Scientist: Which surface does this nanobody cover on its target, a type II toxin-antitoxin system HipA family toxin from Caudoviricetes? Here are the sequences.

Target: MLEHNWKYERYKDEYLGKSHKFLENELNYYTKKLDKLQHKLEINRKNMTYINKYFNRMSERKYLWKINAIEEILNEYNSKYKLGSVL

Starting nanobody: QVQLVESGGGLVQAGGSLRLSCAASGSTFRPLTMGWYRQAPGKERELVAAIYIGGGKEYADSVKGRFTISRDNAKNTVYLQMNSLKPEDTAVYYCNFKILLGPGARVRIYSYWGKGTPVTVSS

Modelled complex:
């Protein structure tokens, strides 16, 4: 059983059925957190302990998965909306 | 392969304005984050402004009220309008795009940097 796939699907379930506005606000929030974390990792790369790198990489993965899950849902909304417009 | 091309830098007197542009080529992806960073001689590269995919913006405290970031998604281009320029704004300005690639849990984030465009503000 792949635990990381389970976590990704759980994040996606968290966002299903949310409005476009809610999802865009969440995107802005986690994108900002990811950007700040990546900057921290870039600046402190040489001075960071192995344990700190491990936990920061875990946080990076979490933010990335939330962002990508929201993007997948928004893409699905757009695809449904586009198909409905044609009909 | 994404390539970033900056333009709009140069020499300007204090109080003047410049508009920086950065266009991405070789990709049709919607960038997650577009940003401007700057590096003055002997200093670390610092964030100037960022614009996120959902429309949120962030600015360094030193540029708030003077600089405005914007994006044109159709052109994959980010802009930085720099007004009321000061000598301390002198630096090389770099654009940065962050792009998501990959399905589901295999997603990765890739960061691309421009070559930099020099800005000199004289007193």
């Amino acid at each position: 059983m792949l635990e990381h796939n389970w976590k990704y699907e759980r994040y996606k379930d968290e966002y299903l059925g949310k409005s476009h506005k809610f999802l865009e606000n969440e995107l802005n929030y986690y994108t900002k957190k990811l950007d700040k974390l990546q900057h921290k990792l870039e600046i402190n790369r040489k001075n960071m302990t192995y344990i700190n790198k491990y936990f920061n990489r875990m946080s990076e993965r979490k933010y990335l998965w939330k962002i990508n899950a929201i993007e997948e849902i928004l893409n699905e909304y757009n695809s449904k909306y586009k198909l409905g417009s044609v009909l | 392969q994404v390539q970033l091309v900056e333009s709009g830098g140069g020499l300007v007197q204090a109080g003047g304005s410049l508009r920086l542009s950065c266009a991405a080529s070789g990709s049709t992806f919607r960038p997650l984050t577009m940003g401007w960073y700057r590096q003055a001689p002997g200093k670390e590269r610092e964030l100037v402004a960022a614009i996120y995919i959902g429309g949120g913006k962030e600015y360094a405290d030193s540029v708030k009220g003077r600089f405005t970031i914007s994006r044109d998604n159709a052109k994959n281009t980010v802009y930085l309008q720099m007004n009321s320029l000061k000598p301390e704004d002198t630096a090389v300005y770099y654009c940065n795009f962050k792009i998501l690639l990959g399905p589901g849990a295999r997603v990765r984030i890739y960061s691309y940097w421009g070559k930099g465009t020099p800005v000199t503000v004289s007193s």

Colleague: A helical surface, including target residues N28, T31, K32, L64, W65 and N68. Both chains are numbered sequentially, without an antibody scheme. Every structure and binding effect here is computed rather than measured.

Scientist: Is the binder mutant G54A+R106D+I109L predicted to gain affinity?

Colleague: Yes, and it becomes the working design. In CDR2, A54 trades a backbone hydrogen bond to target N28 for packing on target E24 and L27. In CDR3, D106 has no steady contact and L109 only grazes target L34. The added packing may help, but no mutation is isolated.

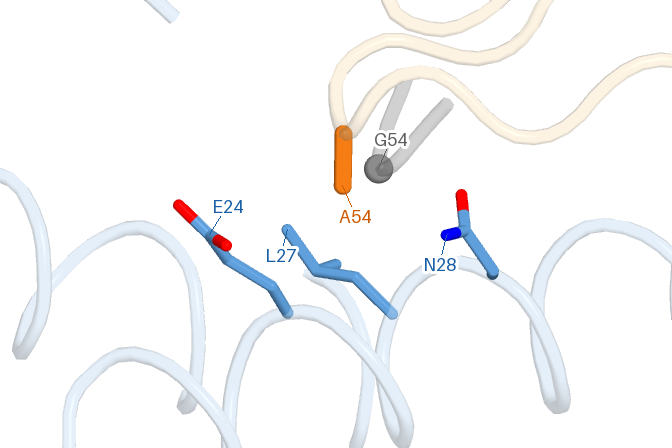
G54A beside target E24, L27 and N28, with old side chains gray, new ones orange and target residues blue. These views use one predicted model apiece and draw its polar contacts as dashes; the text follows the consensus of the predictions, so the two can differ.

Scientist: What is the expected outcome of G55E+L100F+G102N?

Colleague: Much weaker binding is predicted. The original residues only brush the target, around N28 and N68. The mutant has no reliable pose, so contacts cannot explain the loss.

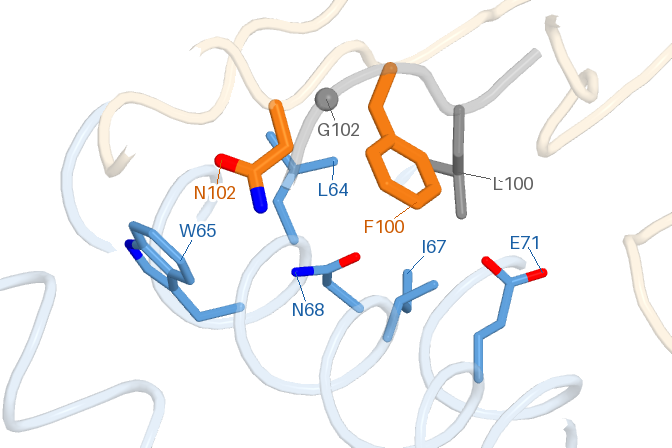
L100F and G102N near target L64, I67, N68 and E71.

Scientist: Does G56M+L100Y+G104L outperform the working design?

Colleague: No, it is predicted to underperform. Y100 gains a hydrogen bond to target E71, but M56 and L104 replace backbone hydrogen bonds to target N28, N68 and E72 with packing. Those glycines may allow a closer backbone approach.

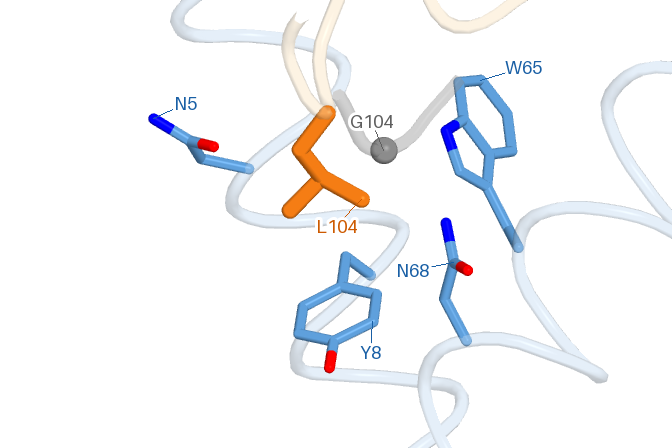
G104L near target Y8, W65 and N68, with the old binder laid onto the new pose.

Scientist: Characterise the outcome of G56S+P103G+A105G.

Colleague: Impaired binding, as modelled. S56 trades a backbone bond to target N28 for a hydrogen bond to target K32, whose salt bridge with binder E58 disappears. G105 keeps its backbone bond to target W65 but loses alanine's packing, and position 103 stays peripheral.

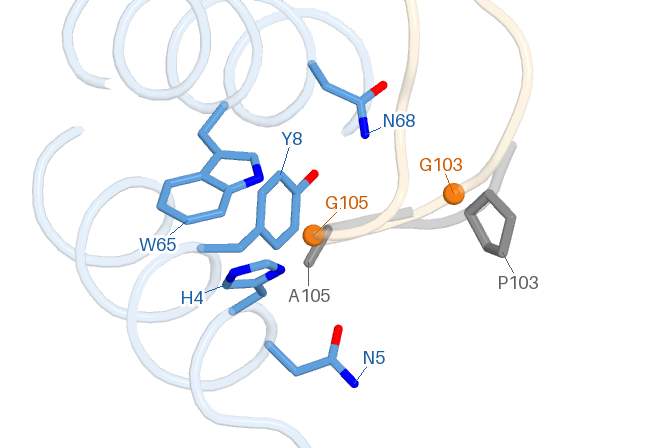
A105G and P103G near target Y8, W65 and N68.

Scientist: How does binding shift, if at all, with V107R?

Colleague: Sharply downward in the prediction. Valine packs on target L64 and N68. Arginine forms a salt bridge with target E71, but the pose moves and binder G104 and A105 lose their backbone bonds. The long side chain apparently displaces CDR3.

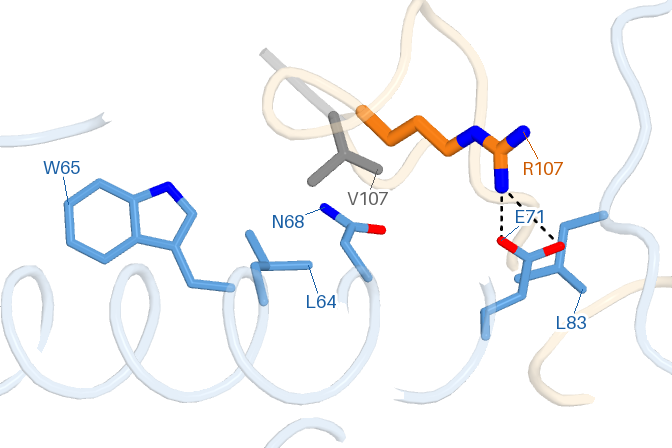
V107R among target L64, W65, N68 and E71.

Scientist: Is T33I a gain-of-affinity mutation?

Colleague: Yes, predicted affinity improves, and it joins the working design. This CDR1 threonine scarcely reaches target T31 and D35, whereas isoleucine packs on both. It likely fills a gap while keeping threonine's branched shape.

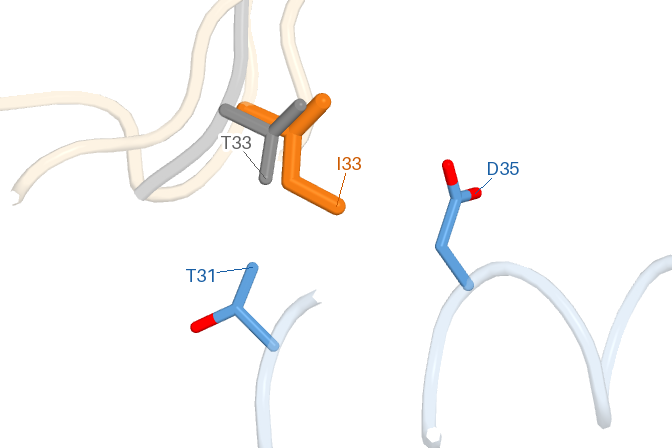
T33I beside target T31 and D35.

Scientist: What should we expect from I33V+V107L+R108K?

Colleague: Binding is expected to diminish greatly. The mutant shortens I33 and lengthens V107, both packing residues, while R108 only skims target L64. With no dependable pose, the cause stays open.

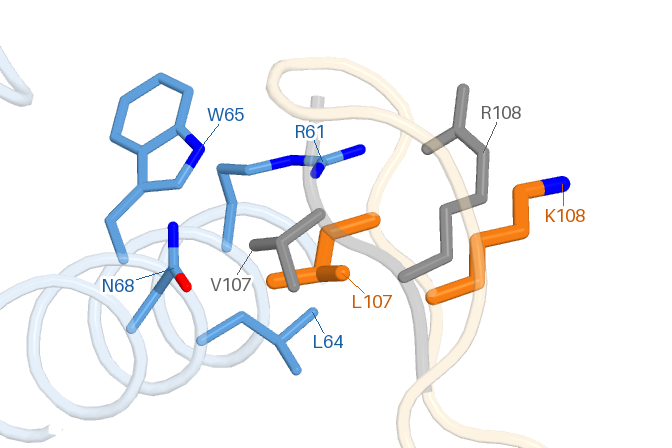
V107L and R108K near target R61, L64 and N68.

Scientist: Does I33T+A54K+R108F beat the working design?

Colleague: No, it is predicted to fall far short. K54 gains a salt bridge to target E24 but loses the backbone bond that A54 now makes to target N28. T33 gives up isoleucine's packing, probably part of the cost, and F108 remains marginal.

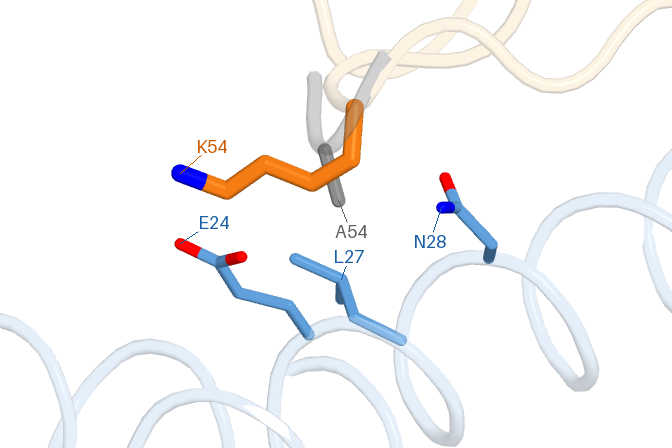
A54K beside target E24, L27 and N28.

Scientist: How would you describe Y52H+L100V+V107S?

Colleague: Severely impaired, by prediction. H52 keeps tyrosine's packing on target T31 and K32 and hydrogen-bonds to target D35, while V100 packs on target L64. But S107 swaps valine's packing for a hydrogen bond to target N68, and binder G104 releases target E72. The new bonds seem insufficient compensation.

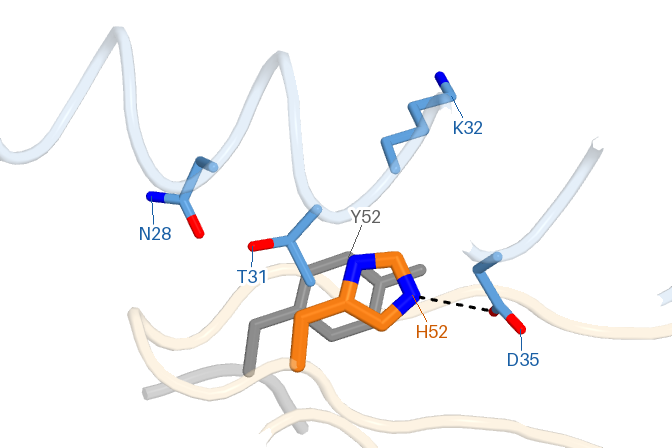
Y52H beside target T31, K32 and D35.

Scientist: Which way does binding move with Y52T alone?

Colleague: Steeply downward in the model. Threonine hydrogen-bonds to target N28 and still touches T31, but leaves K32. Binder E58 loses its K32 salt bridge and sits near the like-charged target D35. The aromatic ring probably supports both packing and that charge pairing.

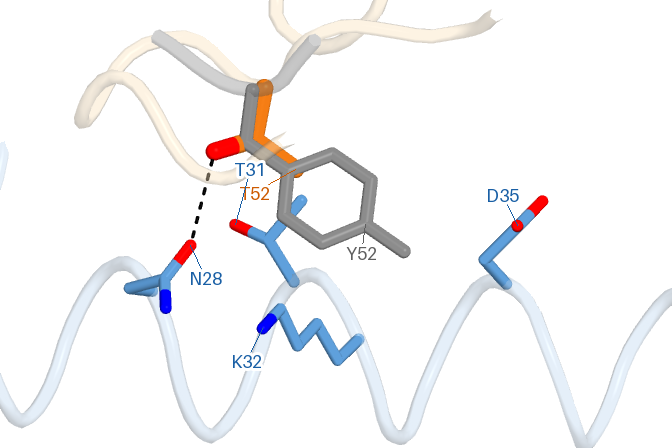
Y52T near target N28, T31, K32 and D35.

Scientist: Does L32M+G104L+L109M gain affinity?

Colleague: No, predicted affinity drops greatly. The pose shifts, and M32 leaves target T31 and I67 for L27 and E71. M109 adds contact with target D35, but L104 again loses glycine's backbone bonds to target N68 and E72, a plausible contributor.

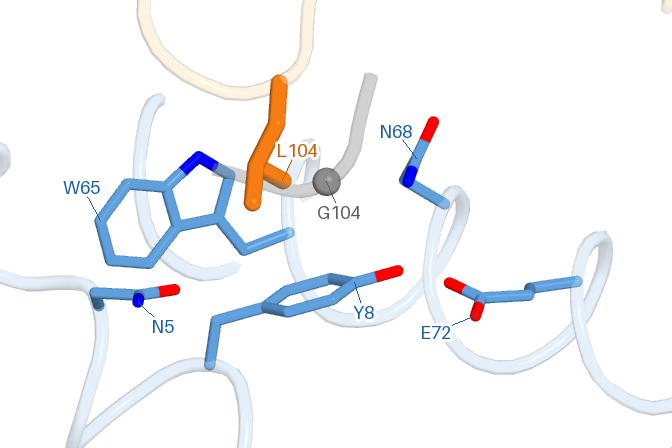
G104L near target Y8, W65, N68 and E72.

Scientist: What is the outlook for I33E+Y52Q+G104S?

Colleague: Far weaker binding is predicted, with no trustworthy pose. Glutamate would face the acidic target D35, glutamine removes the ring on target K32, and serine replaces the hydrogen-bonding glycine. Any could contribute.

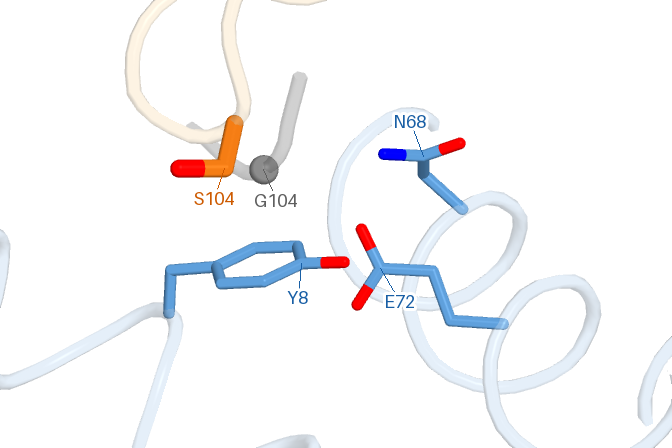
G104S near target Y8, N68 and E72, with the mutant laid onto the earlier design's pose.

Scientist: Is it correct that L32R+A54L+V107L outperforms the working design?

Colleague: No, it is predicted to do much worse. R32 leaves target I67 and pairs with target E24, L54 loses alanine's backbone bond to target N28, and L107 leaves target L64. The pose shifts, suggesting that these larger side chains fit poorly together.

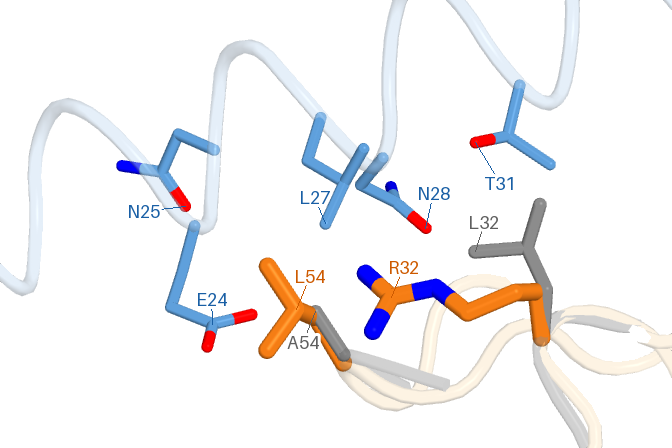
L32R and A54L near target E24, L27, N28 and T31, with the old binder laid onto the new pose.

Scientist: Characterise Y52T+I53K+A54L.

Colleague: Heavily impaired predicted binding. K53 trades packing on target L27 for a salt bridge with target E71, and binder positions 54 and 56 lose their backbone bonds to target N28. Y52T is costly alone, so the other mutations' effects are unclear.

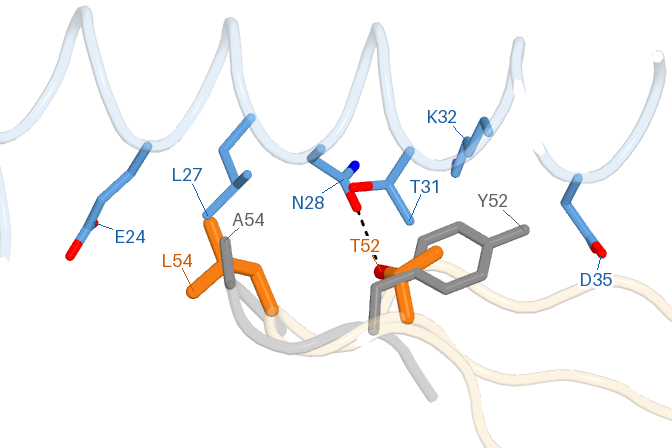
Y52T and A54L near target E24, L27, N28 and K32.

Scientist: How does binding shift with P31I+A105G+Y110E?

Colleague: Upward in the prediction, so this becomes the working design. Binder positions 31 and 110 have no steady contact before or after. G105 sheds packing on target N5, Y8 and W65 but keeps its backbone bond. Binder R30 gains a hydrogen bond to target N68, and L100 packs on target I67, so the loops may settle differently. A105G also appears in a losing mutant, so it cannot simply take the credit.

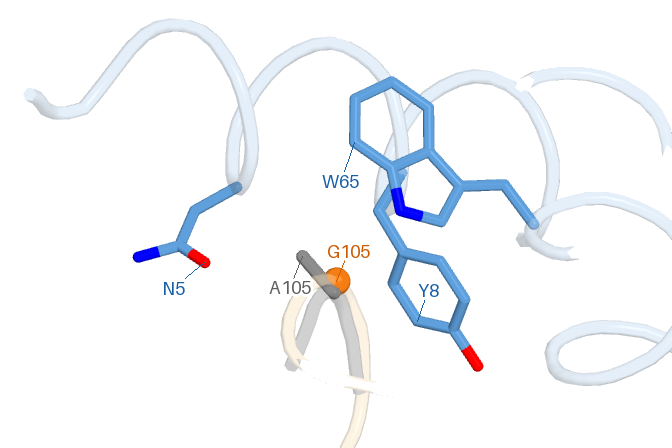
A105G beside target N5, Y8 and W65.

Scientist: Does Y52D+G56S+G104T improve affinity?

Colleague: No, predicted affinity falls sharply. D52 leaves target T31 and K32 for N28, S56 loses steady contact, and T104 merely packs on target E72. Both glycines' backbone bonds vanish, likely compounding the loss of the ring.

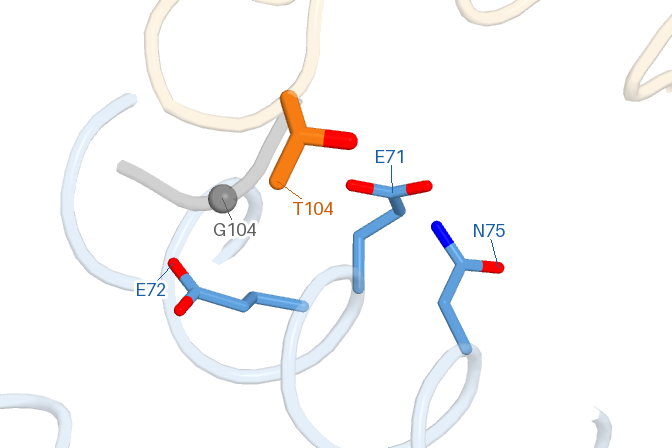
G104T near target E71, E72 and N75, with the old binder laid onto the new pose.

Scientist: What do you expect of I33K+Y52T+G105A?

Colleague: Binding is expected to diminish. K33 forms a salt bridge with target D35, and A105 regains its packing. However, positions 33 and 52 both stop packing on target T31, and binder A54 and G56 lose their bonds to target N28, which seems to outweigh the gains.

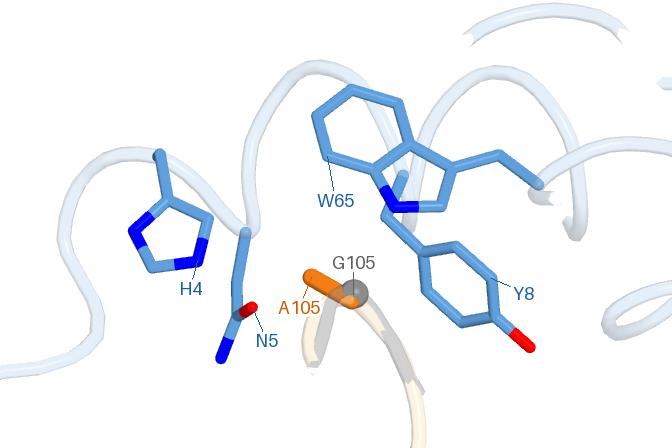
G105A beside target N5, Y8 and W65.

Scientist: Does R30L+Y52G+L109I surpass the working design?

Colleague: No, it is predicted to trail badly, without a credible pose. Leucine cannot make R30's hydrogen bond to target N68 or salt bridge to target E71, and glycine removes the tyrosine ring. L109 has only faint contacts to lose, though the effects cannot be separated.

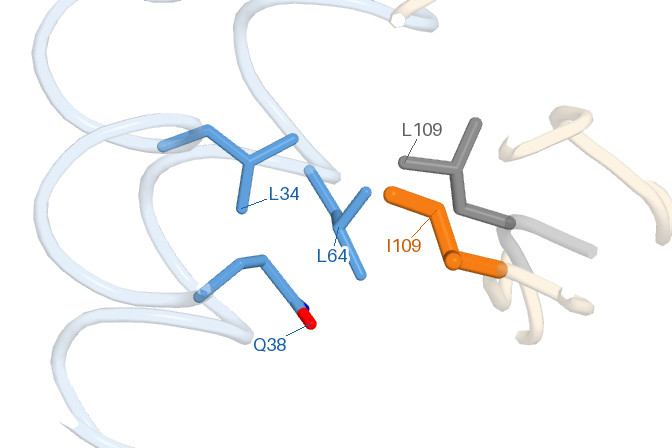
L109I near target L34, Q38 and L64.

Scientist: How would you characterise G104D?

Colleague: Greatly impaired binding is predicted. The backbone bonds to target N68 and E72 disappear and the pose shifts. Repulsion from E72 may contribute, but leucine and threonine also lose these bonds, suggesting that a side chain itself is the problem.

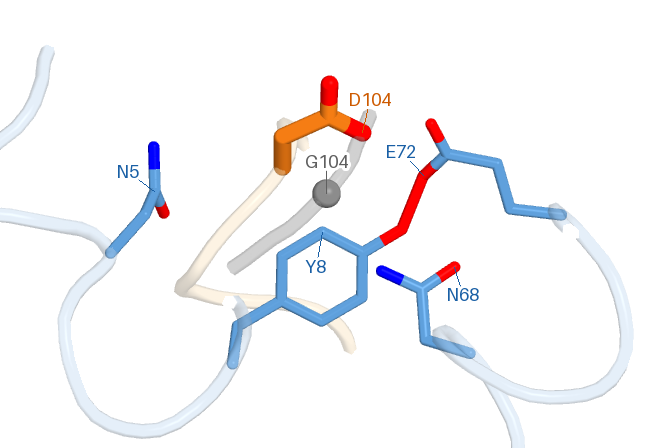
G104D near target Y8, N68 and E72.

Scientist: Which design comes out best overall?

Colleague: The one carrying P31I+T33I+G54A+A105G+R106D+I109L+Y110E. It is predicted to bind far better than the start, with a confidently modelled interface.

Final nanobody: QVQLVESGGGLVQAGGSLRLSCAASGSTFRILIMGWYRQAPGKERELVAAIYIAGGKEYADSVKGRFTISRDNAKNTVYLQMNSLKPEDTAVYYCNFKILLGPGGDVRLESYWGKGTPVTVSS

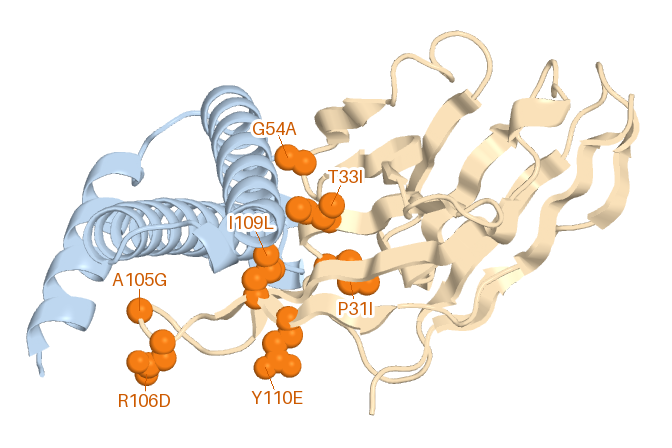
The final complex, with the target pale blue, the binder pale orange and side chains that differ from the start as orange spheres.

Scientist: So what does this target want from a binder?

Colleague: The predictions favor close packing with backbone hydrogen bonds. Single mutations give the clearest evidence: hydrophobic I33 on target T31 and D35, aromatic Y52 on target T31 and K32, compact V107 on target L64 and N68, and G104, whose backbone reaches target N68 and E72.

Less directly, they favor small A54 and G56 at target N28, a backbone bond from position 105 to target W65, and aliphatic L32, I53 and L100 around target L27 and I67. Binder R30 and E58 supply complementary charges for target E71 and K32.

They disfavor side chains at 104, shrinking Y52, and enlarging V107. A new salt bridge or hydrogen bond appears to be a poor trade when it costs existing packing or backbone bonds.